# Side chains at a nanobody interface with a PIN domain protein

An aspartate on one of the target's helices stands out at this site: in the starting design, an arginine and a lysine from the binder form salt bridges with it, while another arginine hydrogen-bonds to its backbone. The target is a PIN domain-containing protein, and the binder is a nanobody (VHH).

Target sequence: MRLLLDTHIALWWLGDSPELADEIKDLIDTEPAVYLSAATPWEITVKQSVGKLAGPDDLAERVRDCQLTSLAITAGHGVKAGRLPPLHRDPFDRVLVAQAQTEGLTIVTRDKWIPQYDVPVMHA

Starting nanobody: QLQLVESGGGLVQAGGSLRLSCTASGSAYRMGWFRQGPGKEREFVAAIRVDTGSTYYADSVKGRFTISRDNAKNTLYLQMNSLKSEDTAVYYCAAKLAFSGRFAVWGKGTRVTVSS

Co-folded model of the target and the binder:
Amino acid sequence: MRLLLDTHIALWWLGDSPELADEIKDLIDTEPAVYLSAATPWEITVKQSVGKLAGPDDLAERVRDCQLTSLAITAGHGVKAGRLPPLHRDPFDRVLVAQAQTEGLTIVTRDKWIPQYDVPVMHA
Amino acid sequence: QLQLVESGGGLVQAGGSLRLSCTASGSAYRMGWFRQGPGKEREFVAAIRVDTGSTYYADSVKGRFTISRDNAKNTLYLQMNSLKSEDTAVYYCAAKLAFSGRFAVWGKGTRVTVSS
């Protein structure tokens, strides 16, 4: 299974948060193909800069360096994200949906809007 | 630095059993077993959460292999039953430390050969 984590899932996994079920943590630890989008460190730094996310100054680098496979954002992902139906307005999540559709990935998320797109989802 | 030392590998006939051990020099958050067969990529076998004892298995070994841990001896075990030739590999003990991401500490491995 080829997984793509949303930002909250990545943070909960890295921090061993009780918000994330043990089964999901074990899956992320052990699956050969677990991706982290470039959108995630971007979202982290944006939210920290506006005071909406607490944590160490290097949190985005810790997430970047946590042994997940990096997934770059392409122009094709950007075009697809902008043209998604207006079901979900969060631009970071729209990029994740576009990437998962393009790259054939399953999104690990707790978001209620992402599953309404034509994309595989693992509810966390 | 946490050190992991595997033992118990060897030659065993198909259908047989073998128990691997891994002694840890310190504390880990999660421990597990991975294996690498000839000409193959390293793959996950089994893991255990040290604090709860929760276990997780690769589909290829589920029902045949059992992971367990002796906290007093700080030793991780892998009981391998109903062994198949496909189980032939070098078996690695691995550990996850807090905030290290995925499994980051590795033993040197112990060889298991399953013959017909």

Every structure and effect on binding here comes from computational prediction rather than measurement. Residues are numbered sequentially along each chain, without an antibody numbering scheme. Each trial makes a mutation in the parent, the best design so far, and is compared with it.

## Around the target's Asp29

What does Lys96→Arg do, given that the binder's lysine rests against target Asp29 and forms a salt bridge with it? The variant ranks worse and is set aside. It has no reliably predicted pose, so its contacts are unknown. Since arginine keeps the charge, side-chain shape probably matters too.

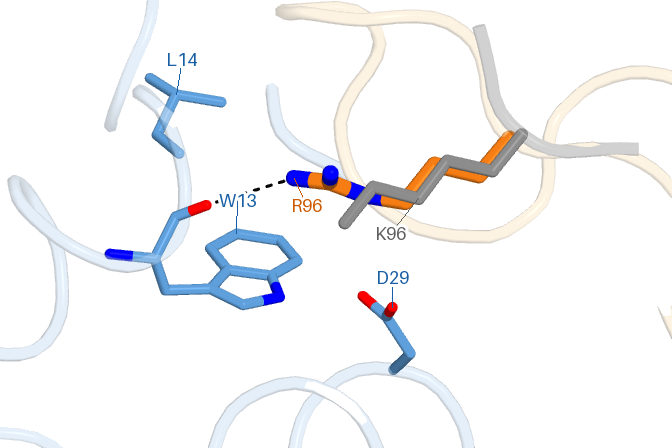
Lys96→Arg, with the old side chain in gray, the new one in orange and target Trp13, Leu14 and Asp29 in blue. These views use one predicted model apiece and draw its polar contacts as dashes; the description keeps to bonds found in a majority of the models.

Binder Arg102 lies against target Trp13 and Gln67 and hydrogen-bonds to the target backbone at Asp29 and Glu31, so how does Arg102→Gln fare? It ranks far worse, and the parent stays. The nanobody cannot be placed with confidence, perhaps because a shorter, neutral side chain serves those backbone groups poorly.

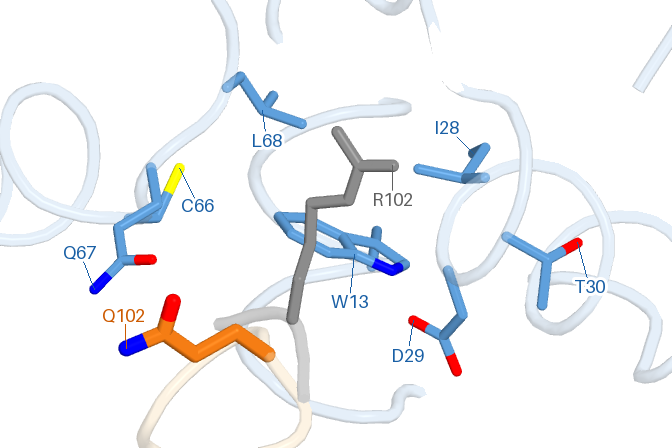
Arg102→Gln among target residues including Trp13, Asp29 and Gln67.

And what of Arg102→Lys, which replaces the same arginine between target Trp13, Gln67 and the nearby backbone? This is a better predicted binder and becomes the parent. Lys102 keeps the packing and the hydrogen bond to target Glu31's backbone. It now packs against target Asp29 instead of bonding to it, and its own backbone hydrogen-bonds to target Gln67. A compact charged tip may fit here more easily than arginine's broad one.

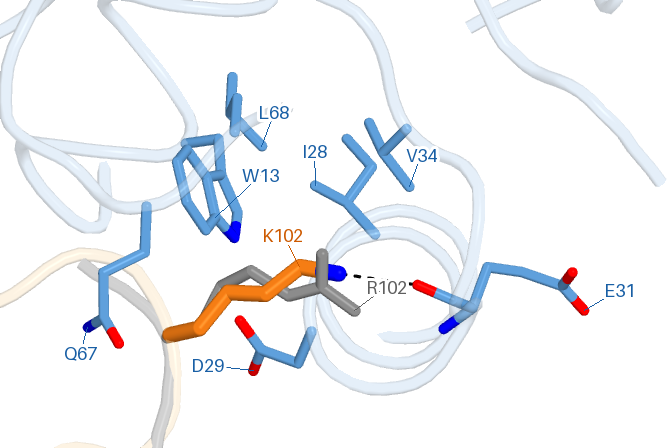
Arg102→Lys near target Trp13, Asp29, Glu31 and Gln67.

## Beside the target's Gly15 and Asp16

Binder Tyr29 touches target Asp16 and hydrogen-bonds to it; what follows from Tyr29→Leu? The design ranks better, and the mutation is carried forward. Leucine only grazes Asp16, while a new hydrogen bond joins the backbones of binder Lys102 and target Cys66. The local contacts do not explain the gain, though the smaller residue may let the nanobody settle differently.

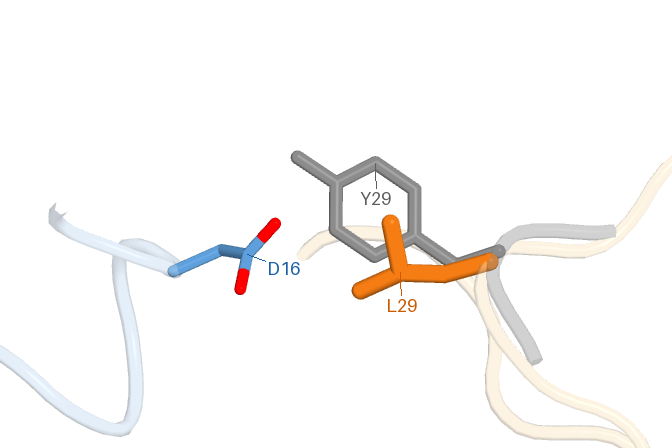
Tyr29→Leu beside target Asp16.

How does Ala98→Leu play out, at a binder position with no consistent target contact? It ranks about the same, so the parent keeps alanine. Leucine does reach target Gly15, but that extra contact apparently adds little.

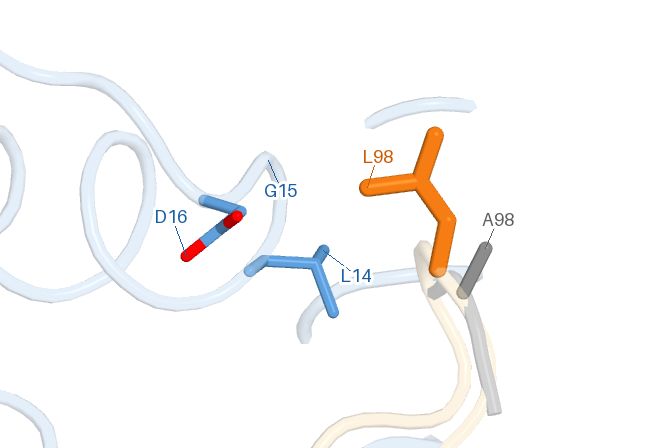
Ala98→Leu with target Leu14, Gly15 and Asp16.

## Along the nanobody's CDR3 loop

What happens with Lys96→Phe, which puts a ring in place of the binder lysine paired with target Asp29? The variant is expected to be a much weaker binder and is dropped. No dependable pose emerges. Phenylalanine cannot form a salt bridge, and together with the milder setback from arginine, this suggests that both charge and shape count.

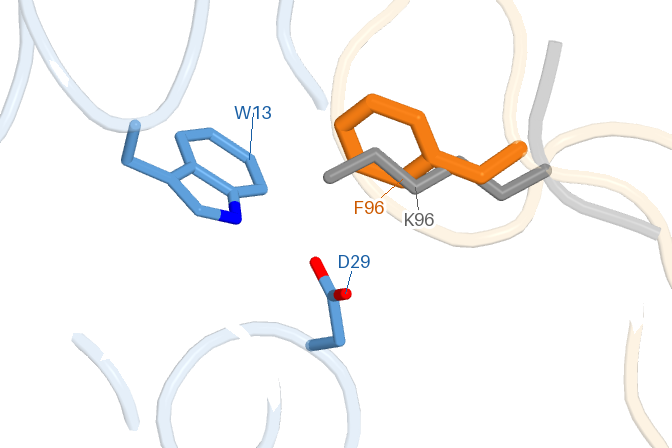
Lys96→Phe with target Trp13 and Asp29.

Binder Phe103 brushes target Asp29 and Gln67, so where does Phe103→Leu land? It ranks far worse, and phenylalanine stays. The variant's placement is uncertain, and such light contacts do not explain the loss. The ring may support the shape of the binder's own loop.

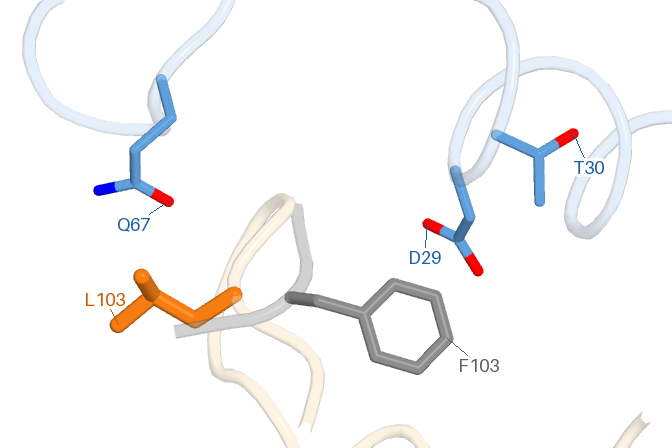
Phe103→Leu near target Asp29, Thr30 and Gln67.

What comes of Gly101→Val, where the binder's glycine lightly touches target Trp13, Leu14, Asp29 and Cys66? The result is a far poorer predicted binder and is not kept. Its pose is unresolved. There may be no room for a side chain, or the loop may need backbone angles that glycine adopts most easily.

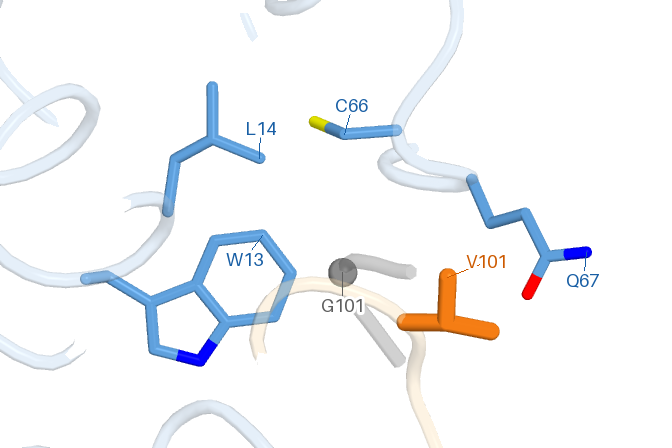
Gly101→Val amid target Trp13, Leu14, Cys66 and Gln67.

## The target's acidic helix and its flanks

Binder Arg30 forms salt bridges with target Asp16, Asp26 and Asp29, close to the like charge of target Lys25; how does Arg30→Tyr compare? It ranks far worse, leaving the parent unchanged. No trustworthy pose is found, plausibly because a neutral ring cannot balance the clustered aspartates.

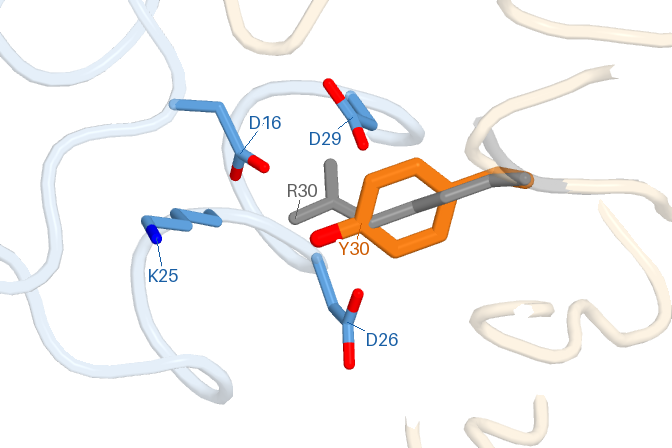
Arg30→Tyr laid onto the parent's pose, with target Asp16, Lys25, Asp26 and Asp29.

What is the effect of Lys102→Glu? In the current parent, this lysine packs against target Trp13, Asp29 and Gln67 and hydrogen-bonds to the target backbone at Ile28 and Glu31, while its own backbone bonds to target Cys66 and Gln67. Predicted binding is far weaker, so lysine remains. The new contacts cannot be read reliably, but a carboxylate would probably repel the carbonyl oxygens that lysine satisfies.

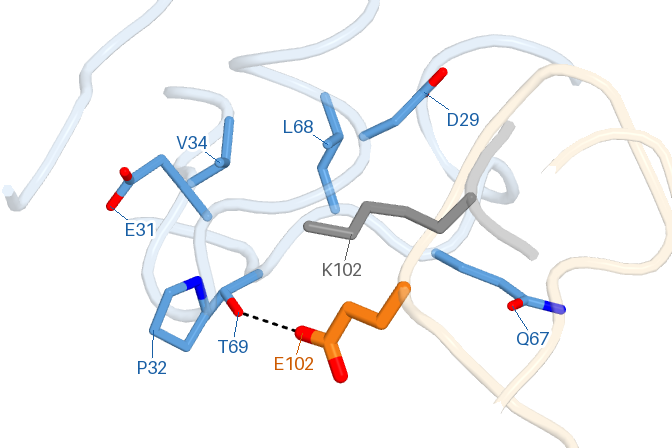
Lys102→Glu with target residues including Asp29, Glu31 and Gln67.

Binder Tyr56 leans on target Asp26 and Thr30, so what does Tyr56→Lys bring? It ranks worse and is not adopted. Lysine touches the same residues without forming a salt bridge to Asp26. A flat ring likely covers this helical surface better than a flexible chain does.

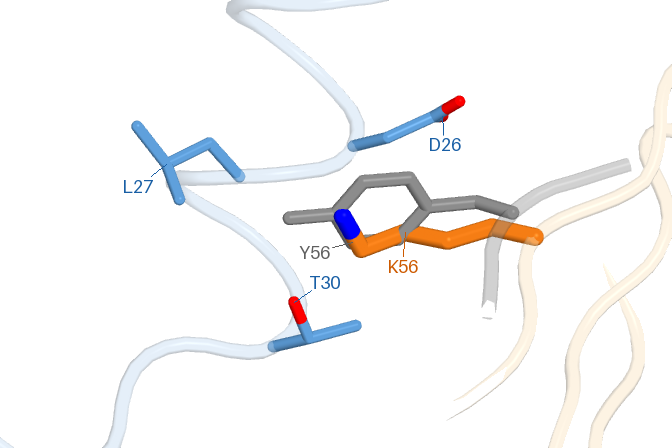
Tyr56→Lys beside target Asp26, Leu27 and Thr30.

How does the design respond to Lys102→Ser, at the binder residue that reaches past target Trp13 and Gln67 to the backbone of Ile28 and Glu31? It ranks far worse, and the parent stands. The pose is too uncertain to interpret. Serine, glutamine and glutamate all lack the long, positive side chain of lysine and arginine, which appears to be what this position needs.

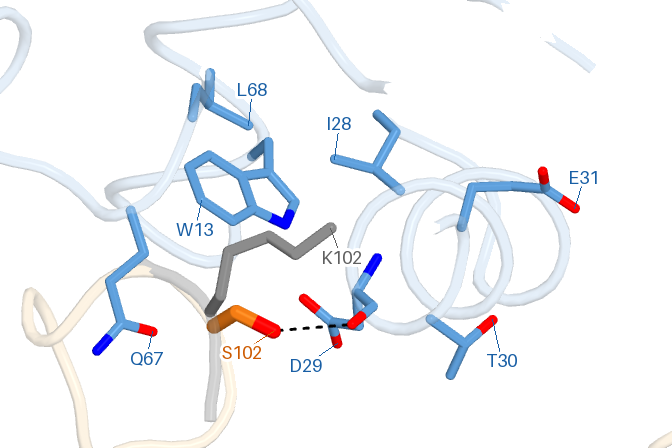
Lys102→Ser near target Trp13, Ile28, Glu31 and Gln67.

Binder Arg49 makes salt bridges with target Asp16 and Asp22, rests on the latter and sits near target Lys25; what does Arg49→Asn change? The variant is expected to bind far more weakly and is discarded. Asparagine only skims Asp22. Binder Arg30 gains a salt bridge to that aspartate, and binder Phe103 gains packing on target Asp29 as binder Lys102 loses it. These shifts apparently cannot replace arginine's reach and charge.

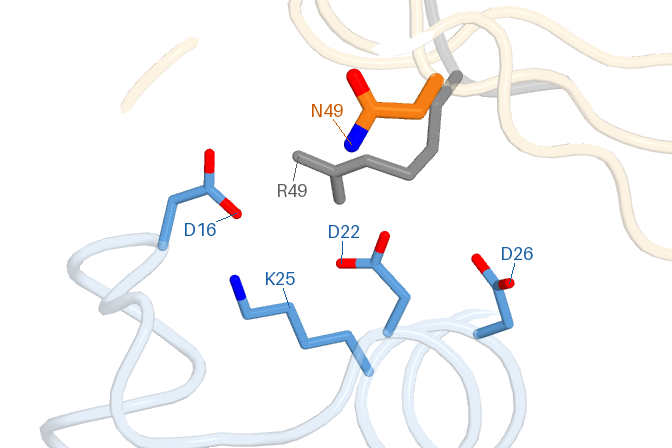
Arg49→Asn with target Asp16, Asp22, Lys25 and Asp26.

What about Arg30→Asp, which reverses the charge of the binder residue paired with target Asp16, Asp26 and Asp29 and lying near target Lys25? It ranks far worse, so the parent keeps arginine. The prediction settles on no firm arrangement. Repulsion from the target's aspartates probably outweighs any attraction to Lys25.

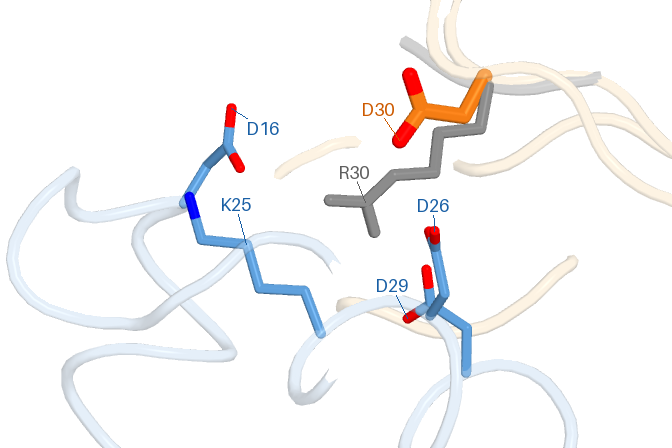
Arg30→Asp laid onto the parent's pose, with target Asp16, Lys25, Asp26 and Asp29.

Where does Arg30→Lys rank, given that the binder's arginine bridges target Asp16, Asp26 and Asp29 beside target Lys25? It ranks better and becomes the parent. Lys30 keeps the salt bridges to Asp26 and Asp29, gives up Asp16 and is no longer close to Lys25. Retaining the charge with less repulsion may be worth more than the lost bridge.

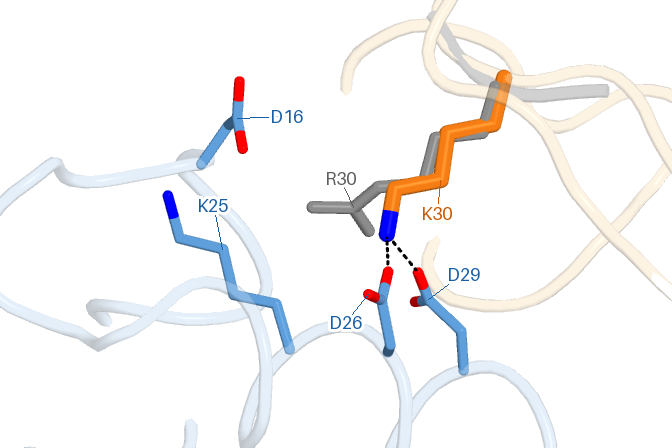
Arg30→Lys with target Asp16, Lys25, Asp26 and Asp29.

## Between the target's Leu14 and Gln67

Binder Phe99 covers target Leu14 and Gly15, so what results from Phe99→Ser? This is a far poorer predicted binder, and phenylalanine is retained. Serine hardly reaches Leu14. The binder's backbone also loses hydrogen bonds from Ser100 and Phe103 to target Gln67, and from Lys102 to target Cys66. The ring seems to anchor the whole loop.

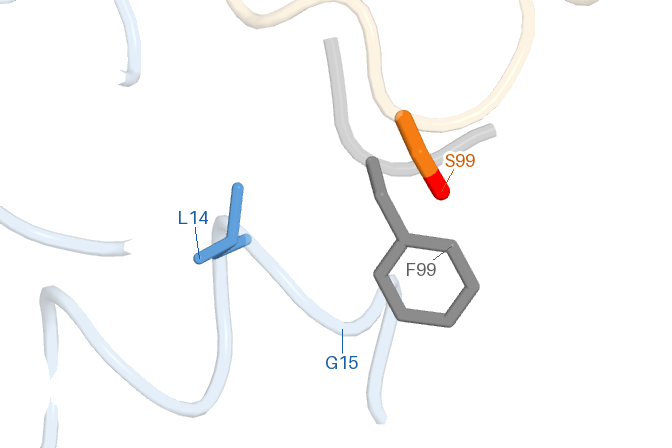
Phe99→Ser with target Leu14 and Gly15.

How does Gly101→Met fare, at the binder glycine that grazes target Trp13, Leu14, Asp29 and Cys66? It ranks far worse, and glycine stays. Methionine rests on target Gln67, and other contacts shift: binder Tyr56 trades target Thr30 for Leu27, binder Phe99 trades target Gly15 for Asp16, and binder Ser100 bonds to Gln67's backbone instead of its side chain. As with valine, added bulk probably keeps the loop from seating as before.

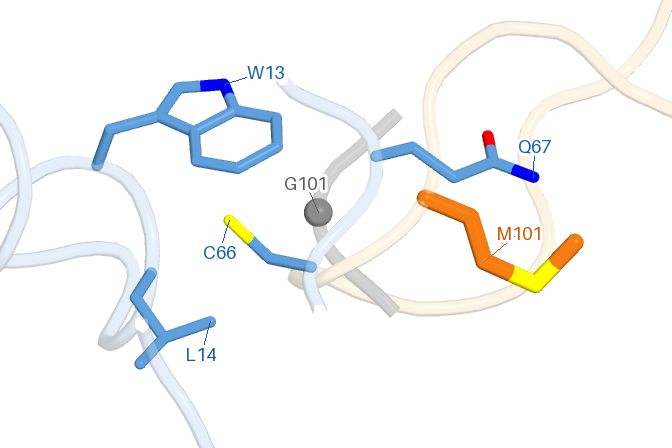
Gly101→Met amid target Trp13, Leu14, Cys66 and Gln67.

Binder Ser100 hydrogen-bonds through its backbone to target Gln67, so what does Ser100→Leu do? The variant is expected to be a weaker binder and is not kept. Leucine preserves that bond, but binder Phe103 loses its own backbone bond to Gln67. The larger side chain may nudge the loop out of line.

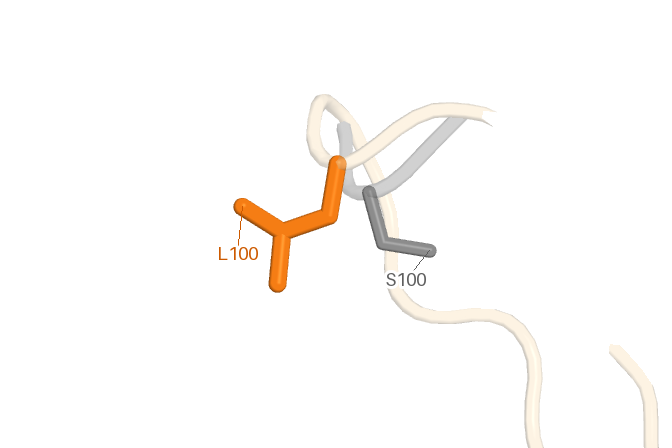
Ser100→Leu, with no target residue close enough to be drawn.

## The whole interface

The best design overall carries Tyr29→Leu + Arg30→Lys + Arg102→Lys. It ranks far better than the start, and its interface is predicted with confidence.

Final nanobody: QLQLVESGGGLVQAGGSLRLSCTASGSALKMGWFRQGPGKEREFVAAIRVDTGSTYYADSVKGRFTISRDNAKNTLYLQMNSLKSEDTAVYYCAAKLAFSGKFAVWGKGTRVTVSS

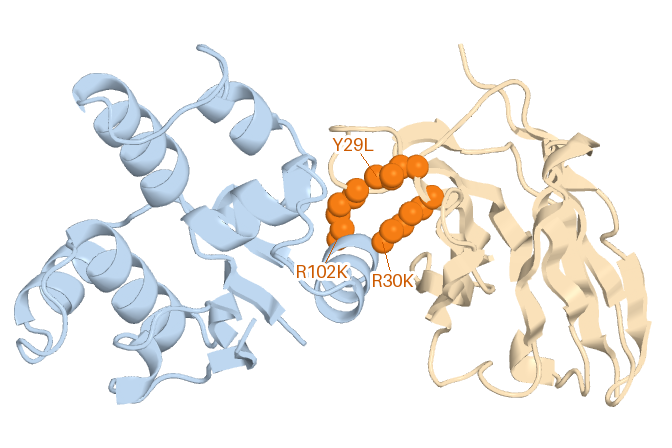
The final complex, with the target in pale blue, the binder in pale orange and the mutated side chains Leu29, Lys30 and Lys102 as orange spheres.

Against this target, the predictions favor well-placed positive charges: binder Lys30 on target Asp26 and Asp29, binder Lys96 on target Asp29, binder Arg49 on target Asp16, and binder Lys102 reaching past target Trp13 and Gln67 to the backbone of Glu31. Lysine ranks above arginine at positions 30, 96 and 102.

Around these charges, they favor aromatic rings in the binder: Phe99 over target Leu14 and Gly15, Tyr56 over target Asp26 and Thr30, and Phe103 beside target Gln67. Leucine is preferred to tyrosine at binder position 29. The changes to avoid are removing or reversing the positive charges, replacing those rings with non-aromatic side chains, and adding bulk at binder Ser100 or, especially, Gly101.